Interviewer: An arginine at the end of a helix stands out in this site on a WWE domain-containing protein from Mucorineae. The binder is an antibody Fv, numbered sequentially along each chain.

The target sequence is: MAVEWVYASGSNWVRFDVESQHIIEELWLRDAATWFNSQSFRGPVYVDTSEMVVMYGSTAYTIARRSL

The starting design is: VH: QVQLVQSGAEVKKPGASVKVSCKASGYTFTNSAMHWVRQAPGQGLEWMGRIYPNDGDTKYAPRLQDRVTMTRDTSTSTVYMELSSLRSEDTAVYYCARLLRGYGGYFIYWGQGTTVTVSS VL: DVVMTQSPLSLPVTLGQPASISCKSSQSLVFLGYDNNLNWFQQRPGQSPRRLIYEISNRDSGVPDRFSGSGSGTDFTLKISRVEAEDVGVYYCMQRYQSPYTFGQGTRLEIK

Predicted structure:
């Protein structure tokens, strides 16, 4: 099954870069959270899939997992 | 202020089911998973599973997945944990708990606990 | 499942003295080069647990600076630099590396 991971930027959903999506999917499968460097944010982010959030600096963005 | 208020104590016979509620207030209910953790008398903590209120997605600890069901009611900001086929070893305090996004970081809040006693 | 092992299980301490609690995981908690999946909880008598430390070493809001966490990989430590009467309770480490989340057995801290 094909899925994509997106984050909310204003009123739009924006797709993560491919490598970030792979990491987030692994976190989803593990029900885990971690820091990693994301090309989409050009720096370190913290993603918690049980909270459906990505943190960049002090800013939180809602994330979502969508079927393609 | 974030509050997690649980339903009252329950006494059950073996083989019965129990459904514990956890009403959330003081934050946006649908943006965070609600976790359930239990603690048998004199024992440590056991994670039971979690529910994501937005779409109702659940994950359960494998040891319990046959017997536990978690649901939510977004209109009342309440999650429920139902444990079936109760045994004496299910006697425990059951907690709902969550992480919250807040200014300056992450929070975790626990409900007050619900004592469930399973006795013949 | 990831097994978390704490020592000691009972920790009597004189007021004002330091305390140290060890937590070991049955496997590395490092995920893709990140070592941040270990939390510490405190449970005071008759209360619900509360988180003290997240991501190995970060204190939660309102946690006194006498608490500190350290470690990496499979070995983690919670330290209290000067134990106070309010610190009595049971301390648990917990891993968020993967579900099911698992806790250590708990360390009961008491004033002697």
């Amino acid at each position: 099954m094909a899925v994509e991971w997106v984050y909310a930027s204003g009123s739009n959903w924006v797709r993560f870069d491919v490598e970030s999506q792979h990491i987030i999917e692994e976190l989803w499968l593990r029900d885990a959270a971690t820091w990693f460097n994301s090309q989409s944010f050009r720096g370190p982010v913290y993603v918690d899939t049980s909270e459906m959030v990505v943190m960049y600096g002090s800013t939180a963005y809602t994330i979502a997992r969508r079927s393609l | 202020q974030v509050q997690l208020v649980q339903s009252g104590a329950e006494v059950k016979k073996p083989g019965a089911s129990v459904k514990v509620s956890c009403k959330a207030s003081g934050y946006t209910f649908t943006n965070s998973a609600m976790h359930w953790v239990r603690q048998a008398p004199g024992q440590g903590l056991e994670w039971m599973g979690r529910i994501y209120p937005n779409d109702g997605d659940t994950k359960y600890a494998p040891r319990l997945q046959d017997r536990v069901t978690m649901t939510r009611d977004t209109s009342t900001s309440t999650v429920y944990m139902e444990l079936s086929s109760l045994r004496s070893e299910d006697t425990a305090v059951y907690y709902c708990a969550r992480l919250l996004r807040g200014y300056g970081g992450y929070f975790i809040y626990w409900g007050q606990g619900t004592t469930v006693t399973v006795s013949s | 499942d990831v097994v978390m092992t704490q020592s000691p299980l009972s920790l009597p301490v004189t007021l004002g003295q330091p305390a140290s609690i060890s937590c070991k995981s049955s496997q590395s908690l490092v995920f893709l080069g990140y070592d941040n999946n270990l939390n510490w909880f405190q449970q005071r008598p008759g209360q619900s647990p509360r988180r003290l430390i997240y991501e190995i070493s970060n204190r939660d809001s309102g946690v006194p600076d006498r608490f500190s966490g350290s470690g990496s990989g499979t070995d983690f430590t919670l330290k209290i630099s000067r134990v106070e009467a309010e610190d009595v309770g049971v301390y648990y480490c917990m891993q968020r590396y993967q579900s099911p989340y698992t806790f250590g057995q708990g360390t009961r801290l008491e004033i002697k």

How do they meet?

Designer: That arginine, target R30, is surrounded by light-chain CDR-L1 and CDR-L3. The heavy chain reaches target D31 and the stretch from S50 to M52. All the structures and binding effects here are computed, so treat them as plausible estimates rather than measurements. Each mutant is compared with the template, meaning the best design so far.

Interviewer: What happens with heavy-chain R98G + light-chain R96P?

Designer: The pair is predicted to weaken binding. In the template, heavy-chain R98 forms a salt bridge with target E51, and light-chain R96 with target D48. The mutant cannot be placed reliably. Losing those charges may matter, as may proline's constraint on the backbone, but I cannot separate the replacements.

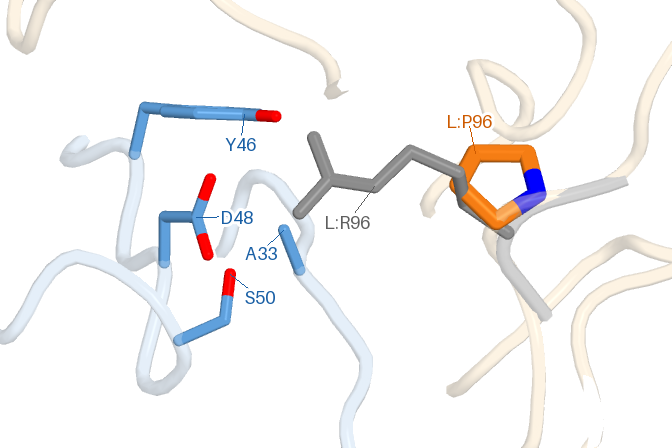
Light-chain R96P is overlaid on the template's pose near target D48 and S50, with the old side chain gray, the new one orange and target residues blue. In every panel, a dashed line is a polar contact in that particular model; the description keeps to bonds found in a majority of the models.

Interviewer: And light-chain F31H + Y97N?

Designer: The modelled interaction is about as strong as before. Light-chain F31 lies against target E26, L27, R30 and T34; histidine keeps the latter two and hydrogen-bonds to R30. Light-chain N97 holds that arginine through a backbone hydrogen bond, while heavy-chain L100 gains contact with target E51. Gains and losses may cancel.

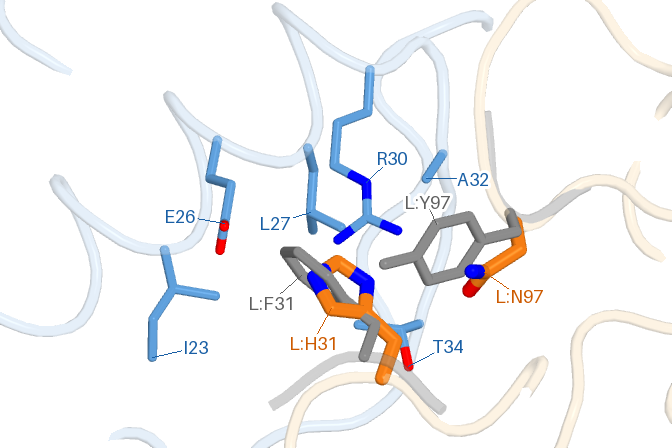
Light-chain F31H + Y97N is shown with target E26, L27, R30 and T34.

Interviewer: What about light-chain Y97R?

Designer: Predicted binding hardly changes. The tyrosine's hydrogen bond and packing with target R30 give way to a positive charge beside that arginine, and heavy-chain D57 loses contact with target W28. The contacts don't explain why this is tolerated.

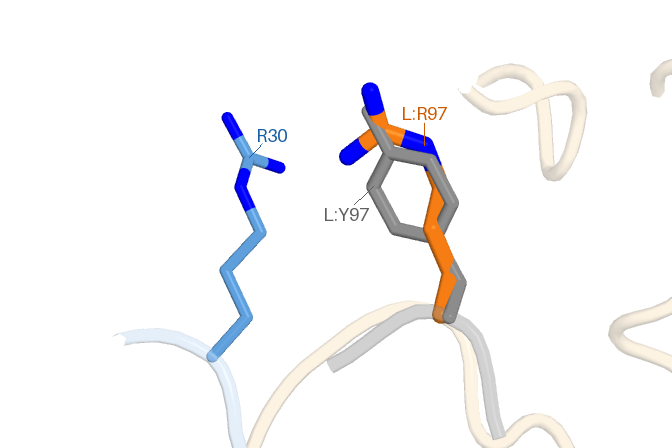
Light-chain Y97R appears beside target R30.

Interviewer: How does light-chain S99E fare?

Designer: The modelled interface deteriorates. The serine's backbone hydrogen-bonds to the backbone of target R30, whereas the mutant has no dependable pose. Glutamate could make the same bond, so its bulk or its charge near target D31 may be responsible.

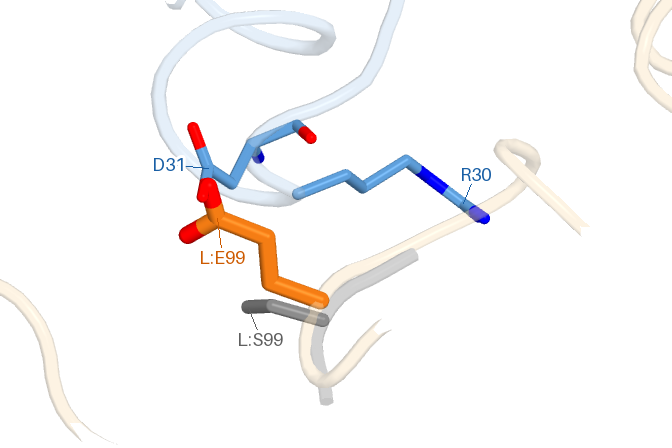
Light-chain S99E is overlaid on the template's pose beside target R30 and D31.

Interviewer: What does heavy-chain L99G + R101F do?

Designer: The modelled interface improves greatly, and this becomes the template. In CDR-H3, R101 only grazes target V53, but phenylalanine rests against V53, A60, Y61 and T62, a largely nonpolar strand surface that plausibly suits a ring better than a charge. Heavy-chain position 99 makes little contact either way, and heavy-chain R98 loses its salt bridge to target E51. Glycine may help the loop settle, so the credit belongs to the pair.

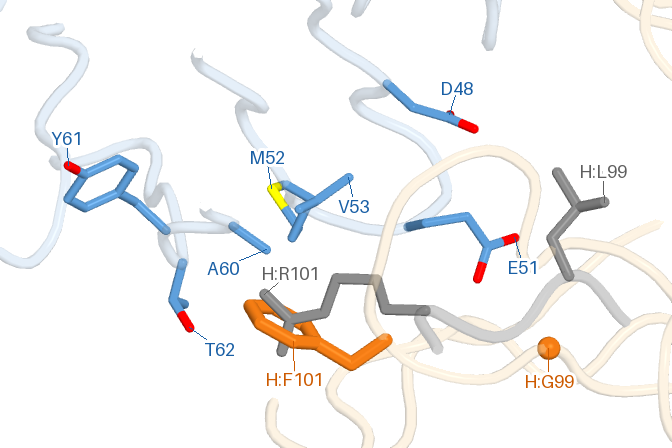
Heavy-chain L99G + R101F is shown with target E51, V53, A60, Y61 and T62.

Interviewer: And heavy-chain S32G?

Designer: It is predicted to strengthen binding and is carried forward. This CDR-H1 position gives up a hydrogen bond to target E51 and now only brushes S50 and E51. However, heavy-chain Y103 gains a hydrogen bond to the backbone of target G57, and the backbone of heavy-chain G104 bonds to target Y46. Removing the side chain may let CDR-H3 sit more snugly.

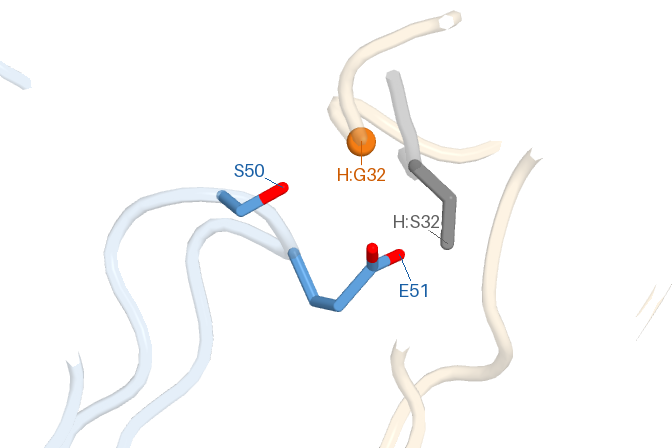
Heavy-chain S32G appears beside target S50 and E51.

Interviewer: What about heavy-chain Y52H?

Designer: Expected binding stays level, so the template stands. Both rings at this CDR-H2 position lie against target S50 and M52, while the hydrogen bond moves from the backbone of target T49 to that of S50. Nearby contacts reshuffle, but histidine seems an adequate substitute.

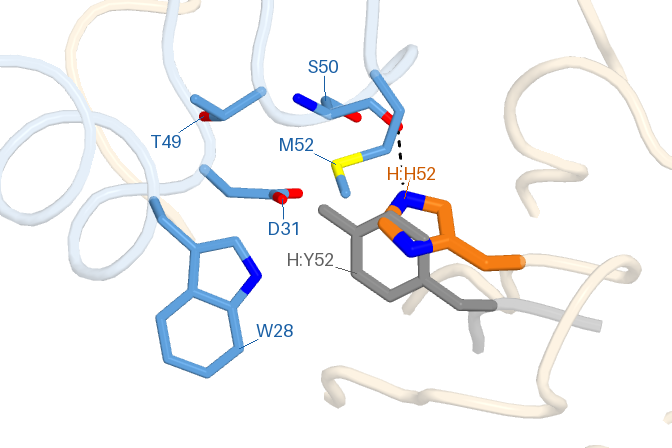
Heavy-chain Y52H is shown with target T49, S50 and M52.

Interviewer: And light-chain Y97F?

Designer: The modelled interface holds steady. Phenylalanine keeps the packing and backbone hydrogen bond with target R30, losing only the side-chain bond. The hydroxyl appears dispensable.

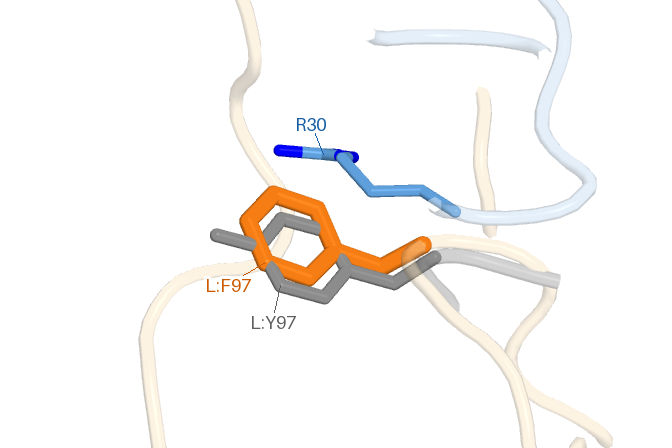
Light-chain Y97F sits next to target R30.

Interviewer: How does heavy-chain G32R fare?

Designer: It is expected to be a much weaker binder. Unlike glycine, arginine presses against target E51 and bonds to its backbone. But heavy-chain A33 and H35 lose their hydrogen bonds to target S50, and heavy-chain N31 leaves target M52. The long side chain probably displaces its neighbours.

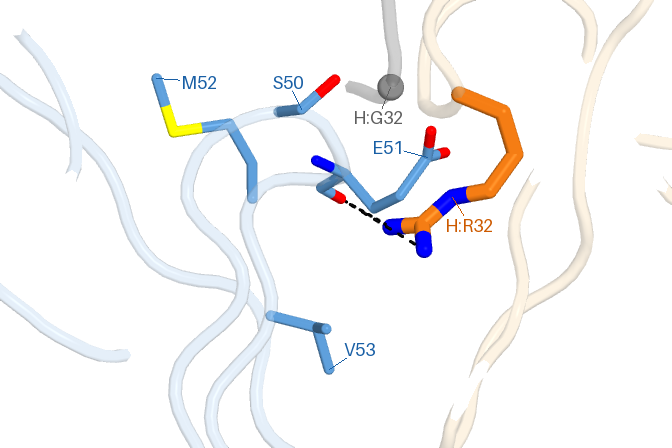
Heavy-chain G32R is shown with target S50, E51 and M52.

Interviewer: What happens with light-chain R96Q?

Designer: The modelled interaction gets weaker. The salt bridge to target D48 disappears, and glutamine merely skims target D31 and A32. Heavy-chain R98 regains its bridge to target E51, but other contacts go, including light-chain E55's bond to target Y46. A positive charge facing D48 seems valuable, consistent with the earlier proline-containing mutant.

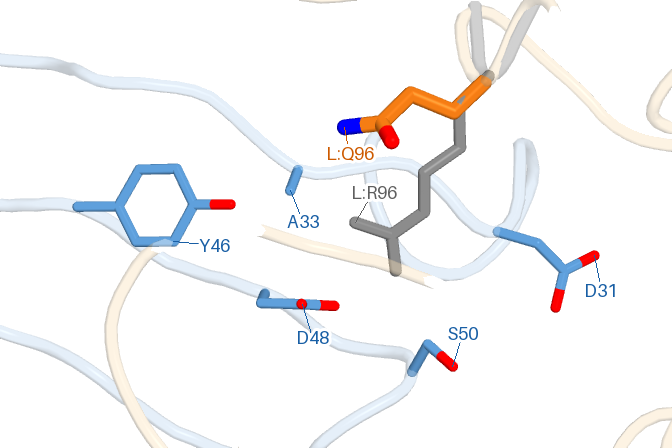
Light-chain R96Q appears among target D31, Y46, D48 and S50.

Interviewer: And light-chain Q98E?

Designer: Predicted binding is essentially unchanged. Glutamate lies against target R30, which the template's glutamine hardly reaches, and the bridge between heavy-chain R98 and target E51 returns. These look favorable, and the contacts leave the lack of benefit unexplained.

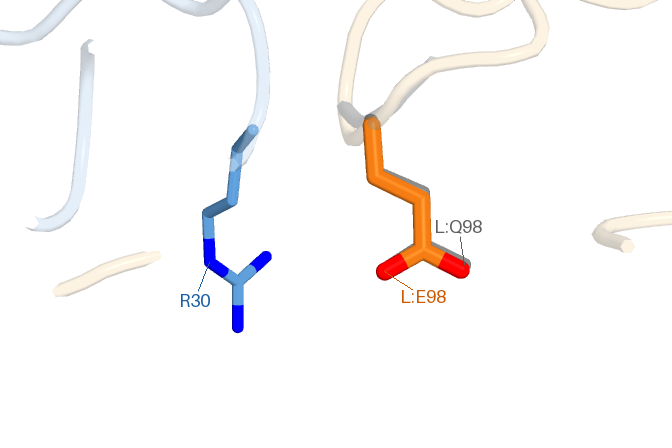
Light-chain Q98E is shown beside target R30.

Interviewer: What does heavy-chain Y103V do?

Designer: The modelled interface deteriorates sharply. Tyrosine spans target W35, Y46, M55 and G57 and bonds to the G57 backbone. Valine reaches only W35 and Y46, and heavy-chain F101 also loses target Y61 and T62. A short branched side chain apparently cannot replace the ring and its polar tip.

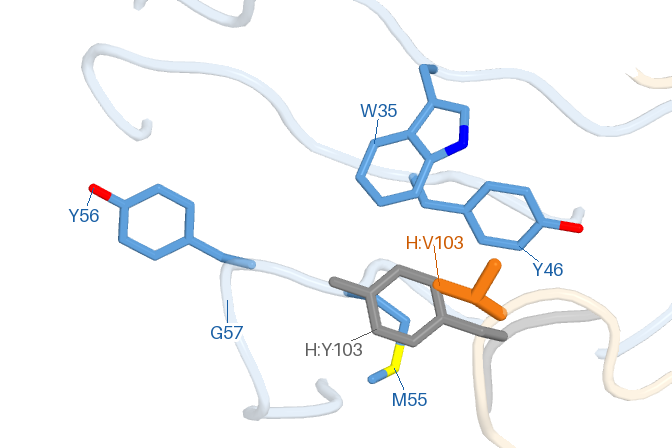
Heavy-chain Y103V appears with target W35, Y46, M55 and G57.

Interviewer: What about heavy-chain N31Y?

Designer: That replacement is predicted to weaken binding. Asparagine rests on target M52, whereas tyrosine contacts target T62 instead. Across the interface, light-chain Y97 loses its backbone bond to target R30, suggesting that the larger residue shifts the fit.

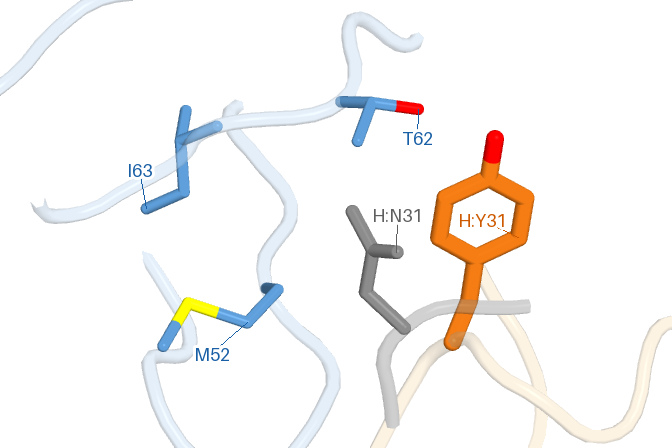
Heavy-chain N31Y is shown with target M52, T62 and I63.

Interviewer: And heavy-chain Y52S + light-chain Y34Q?

Designer: This mutant is expected to be a weaker binder. Serine keeps no consistent contact where heavy-chain Y52 engages target T49, S50 and M52. Light-chain Q34 still touches target W35, as the tyrosine does. I suspect the heavy-chain replacement, though this pair cannot establish that.

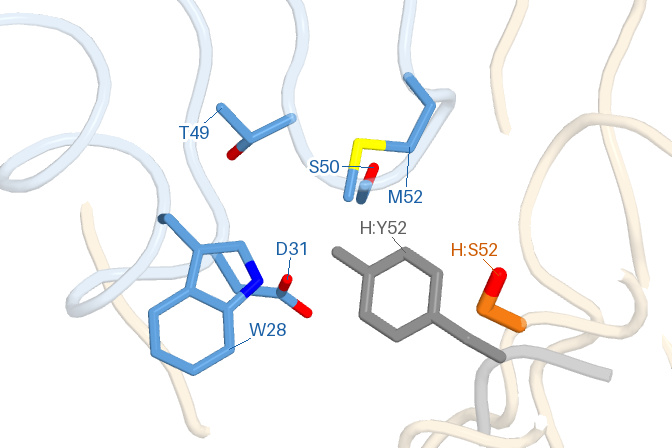
Heavy-chain Y52S appears near target T49, S50 and M52.

Interviewer: How does light-chain Y97M fare?

Designer: It makes no appreciable difference to predicted binding. Methionine loses the hydrogen bonds to target R30 and only grazes R30 and A32, while the backbone of heavy-chain G99 gains a bond to target E51. Light-chain position 97 seems permissive despite the tyrosine's contacts.

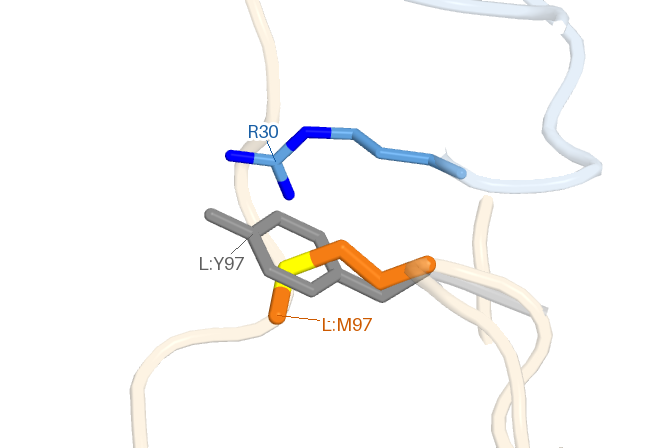
Light-chain Y97M is drawn with target R30.

Interviewer: What happens with heavy-chain Y52T?

Designer: The modelled interaction gets weaker. Threonine scarcely reaches target S50 and M52 and loses the bond to T49. Heavy-chain A33 and H35 also switch their bonds from target S50 to E51. Taken with histidine and serine, this suggests that the position needs a ring.

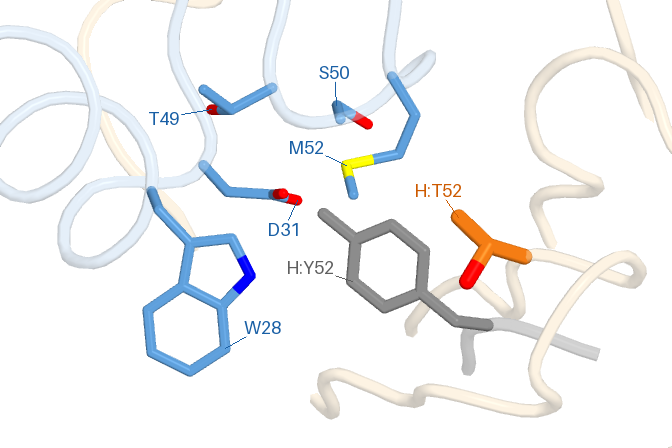
Heavy-chain Y52T is shown near target T49, S50 and M52.

Interviewer: And heavy-chain G32D + Y103R?

Designer: Together they are predicted to weaken binding severely. No reliable pose emerges, so the new contacts are unknown. Aspartate would add bulk and negative charge near target E51, and arginine would replace the ring lying on target W35, Y46 and M55. Either could contribute.

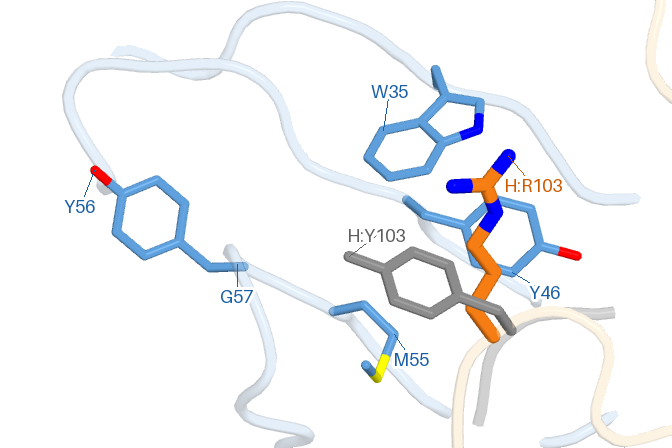
Heavy-chain Y103R is drawn with target W35, Y46, M55 and G57.

Interviewer: What about heavy-chain Y106L?

Designer: The modelled interaction gets stronger, making this the template. Tyrosine only skims target Y46, D48 and E51, and leucine is similarly peripheral to D48 and S50. Elsewhere, light-chain R96 gains a bond to the backbone of target D31 and contact with A32, and the heavy-chain G99 backbone bonds to target E51, although heavy-chain F101 loses target Y61. The benefit may be indirect, with leucine leaving its neighbours more room.

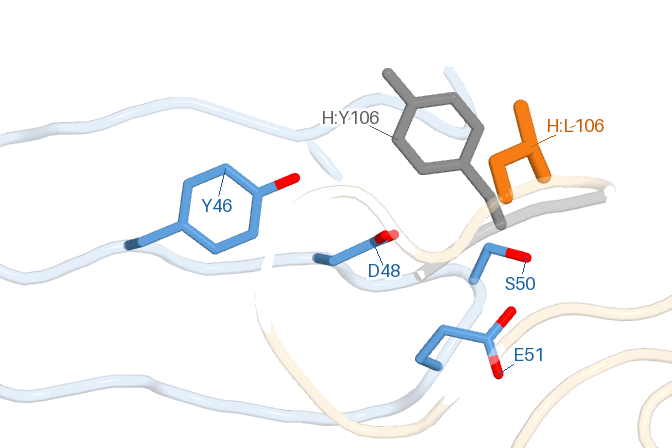
Heavy-chain Y106L appears with target Y46, D48, S50 and E51.

Interviewer: Which design ranks best overall?

Designer: The one carrying heavy-chain S32G + L99G + R101F + Y106L, with the light chain unchanged. It is expected to be a much stronger binder than the start, and its interface is confidently modelled.

Its sequence is: VH: QVQLVQSGAEVKKPGASVKVSCKASGYTFTNGAMHWVRQAPGQGLEWMGRIYPNDGDTKYAPRLQDRVTMTRDTSTSTVYMELSSLRSEDTAVYYCARGLFGYGGLFIYWGQGTTVTVSS VL: DVVMTQSPLSLPVTLGQPASISCKSSQSLVFLGYDNNLNWFQQRPGQSPRRLIYEISNRDSGVPDRFSGSGSGTDFTLKISRVEAEDVGVYYCMQRYQSPYTFGQGTRLEIK

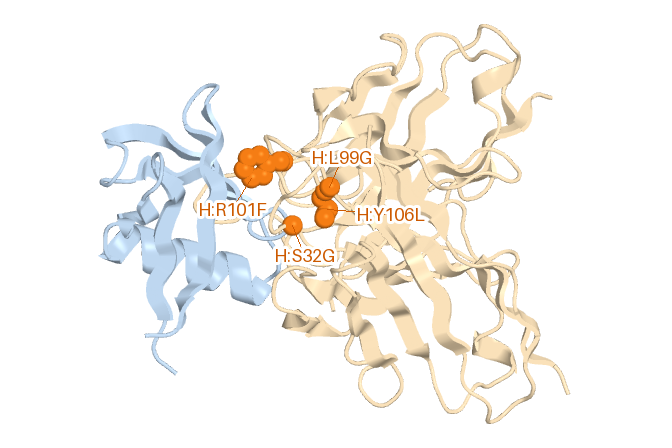
The whole complex shows the target in pale blue and the binder in pale orange, with side chains that differ from the start as orange spheres.

Interviewer: What does this target want from a binder?

Designer: The predictions favor rings on its strands and adjoining loops: heavy-chain Y103 across target W35, Y46, M55 and G57, and tyrosine or histidine at heavy-chain 52 against target S50 and M52. They also favor heavy-chain F101 on target V53, A60 and T62, though its benefit is seen only together with heavy-chain G99.

In the light chain, they favor R96 opposite target D48 and S99 beside target R30 and D31. Light-chain 97 accepts varied side chains, and 98 takes glutamine or glutamate.

Near target S50 and E51, leaving room seems to help, with glycine at heavy-chain 32 and leucine at 106. The predictions argue against bulk at heavy-chain 31 or 32, short side chains at heavy-chain 52 or 103, glutamate at light-chain 99, and losing the positive charge at light-chain 96.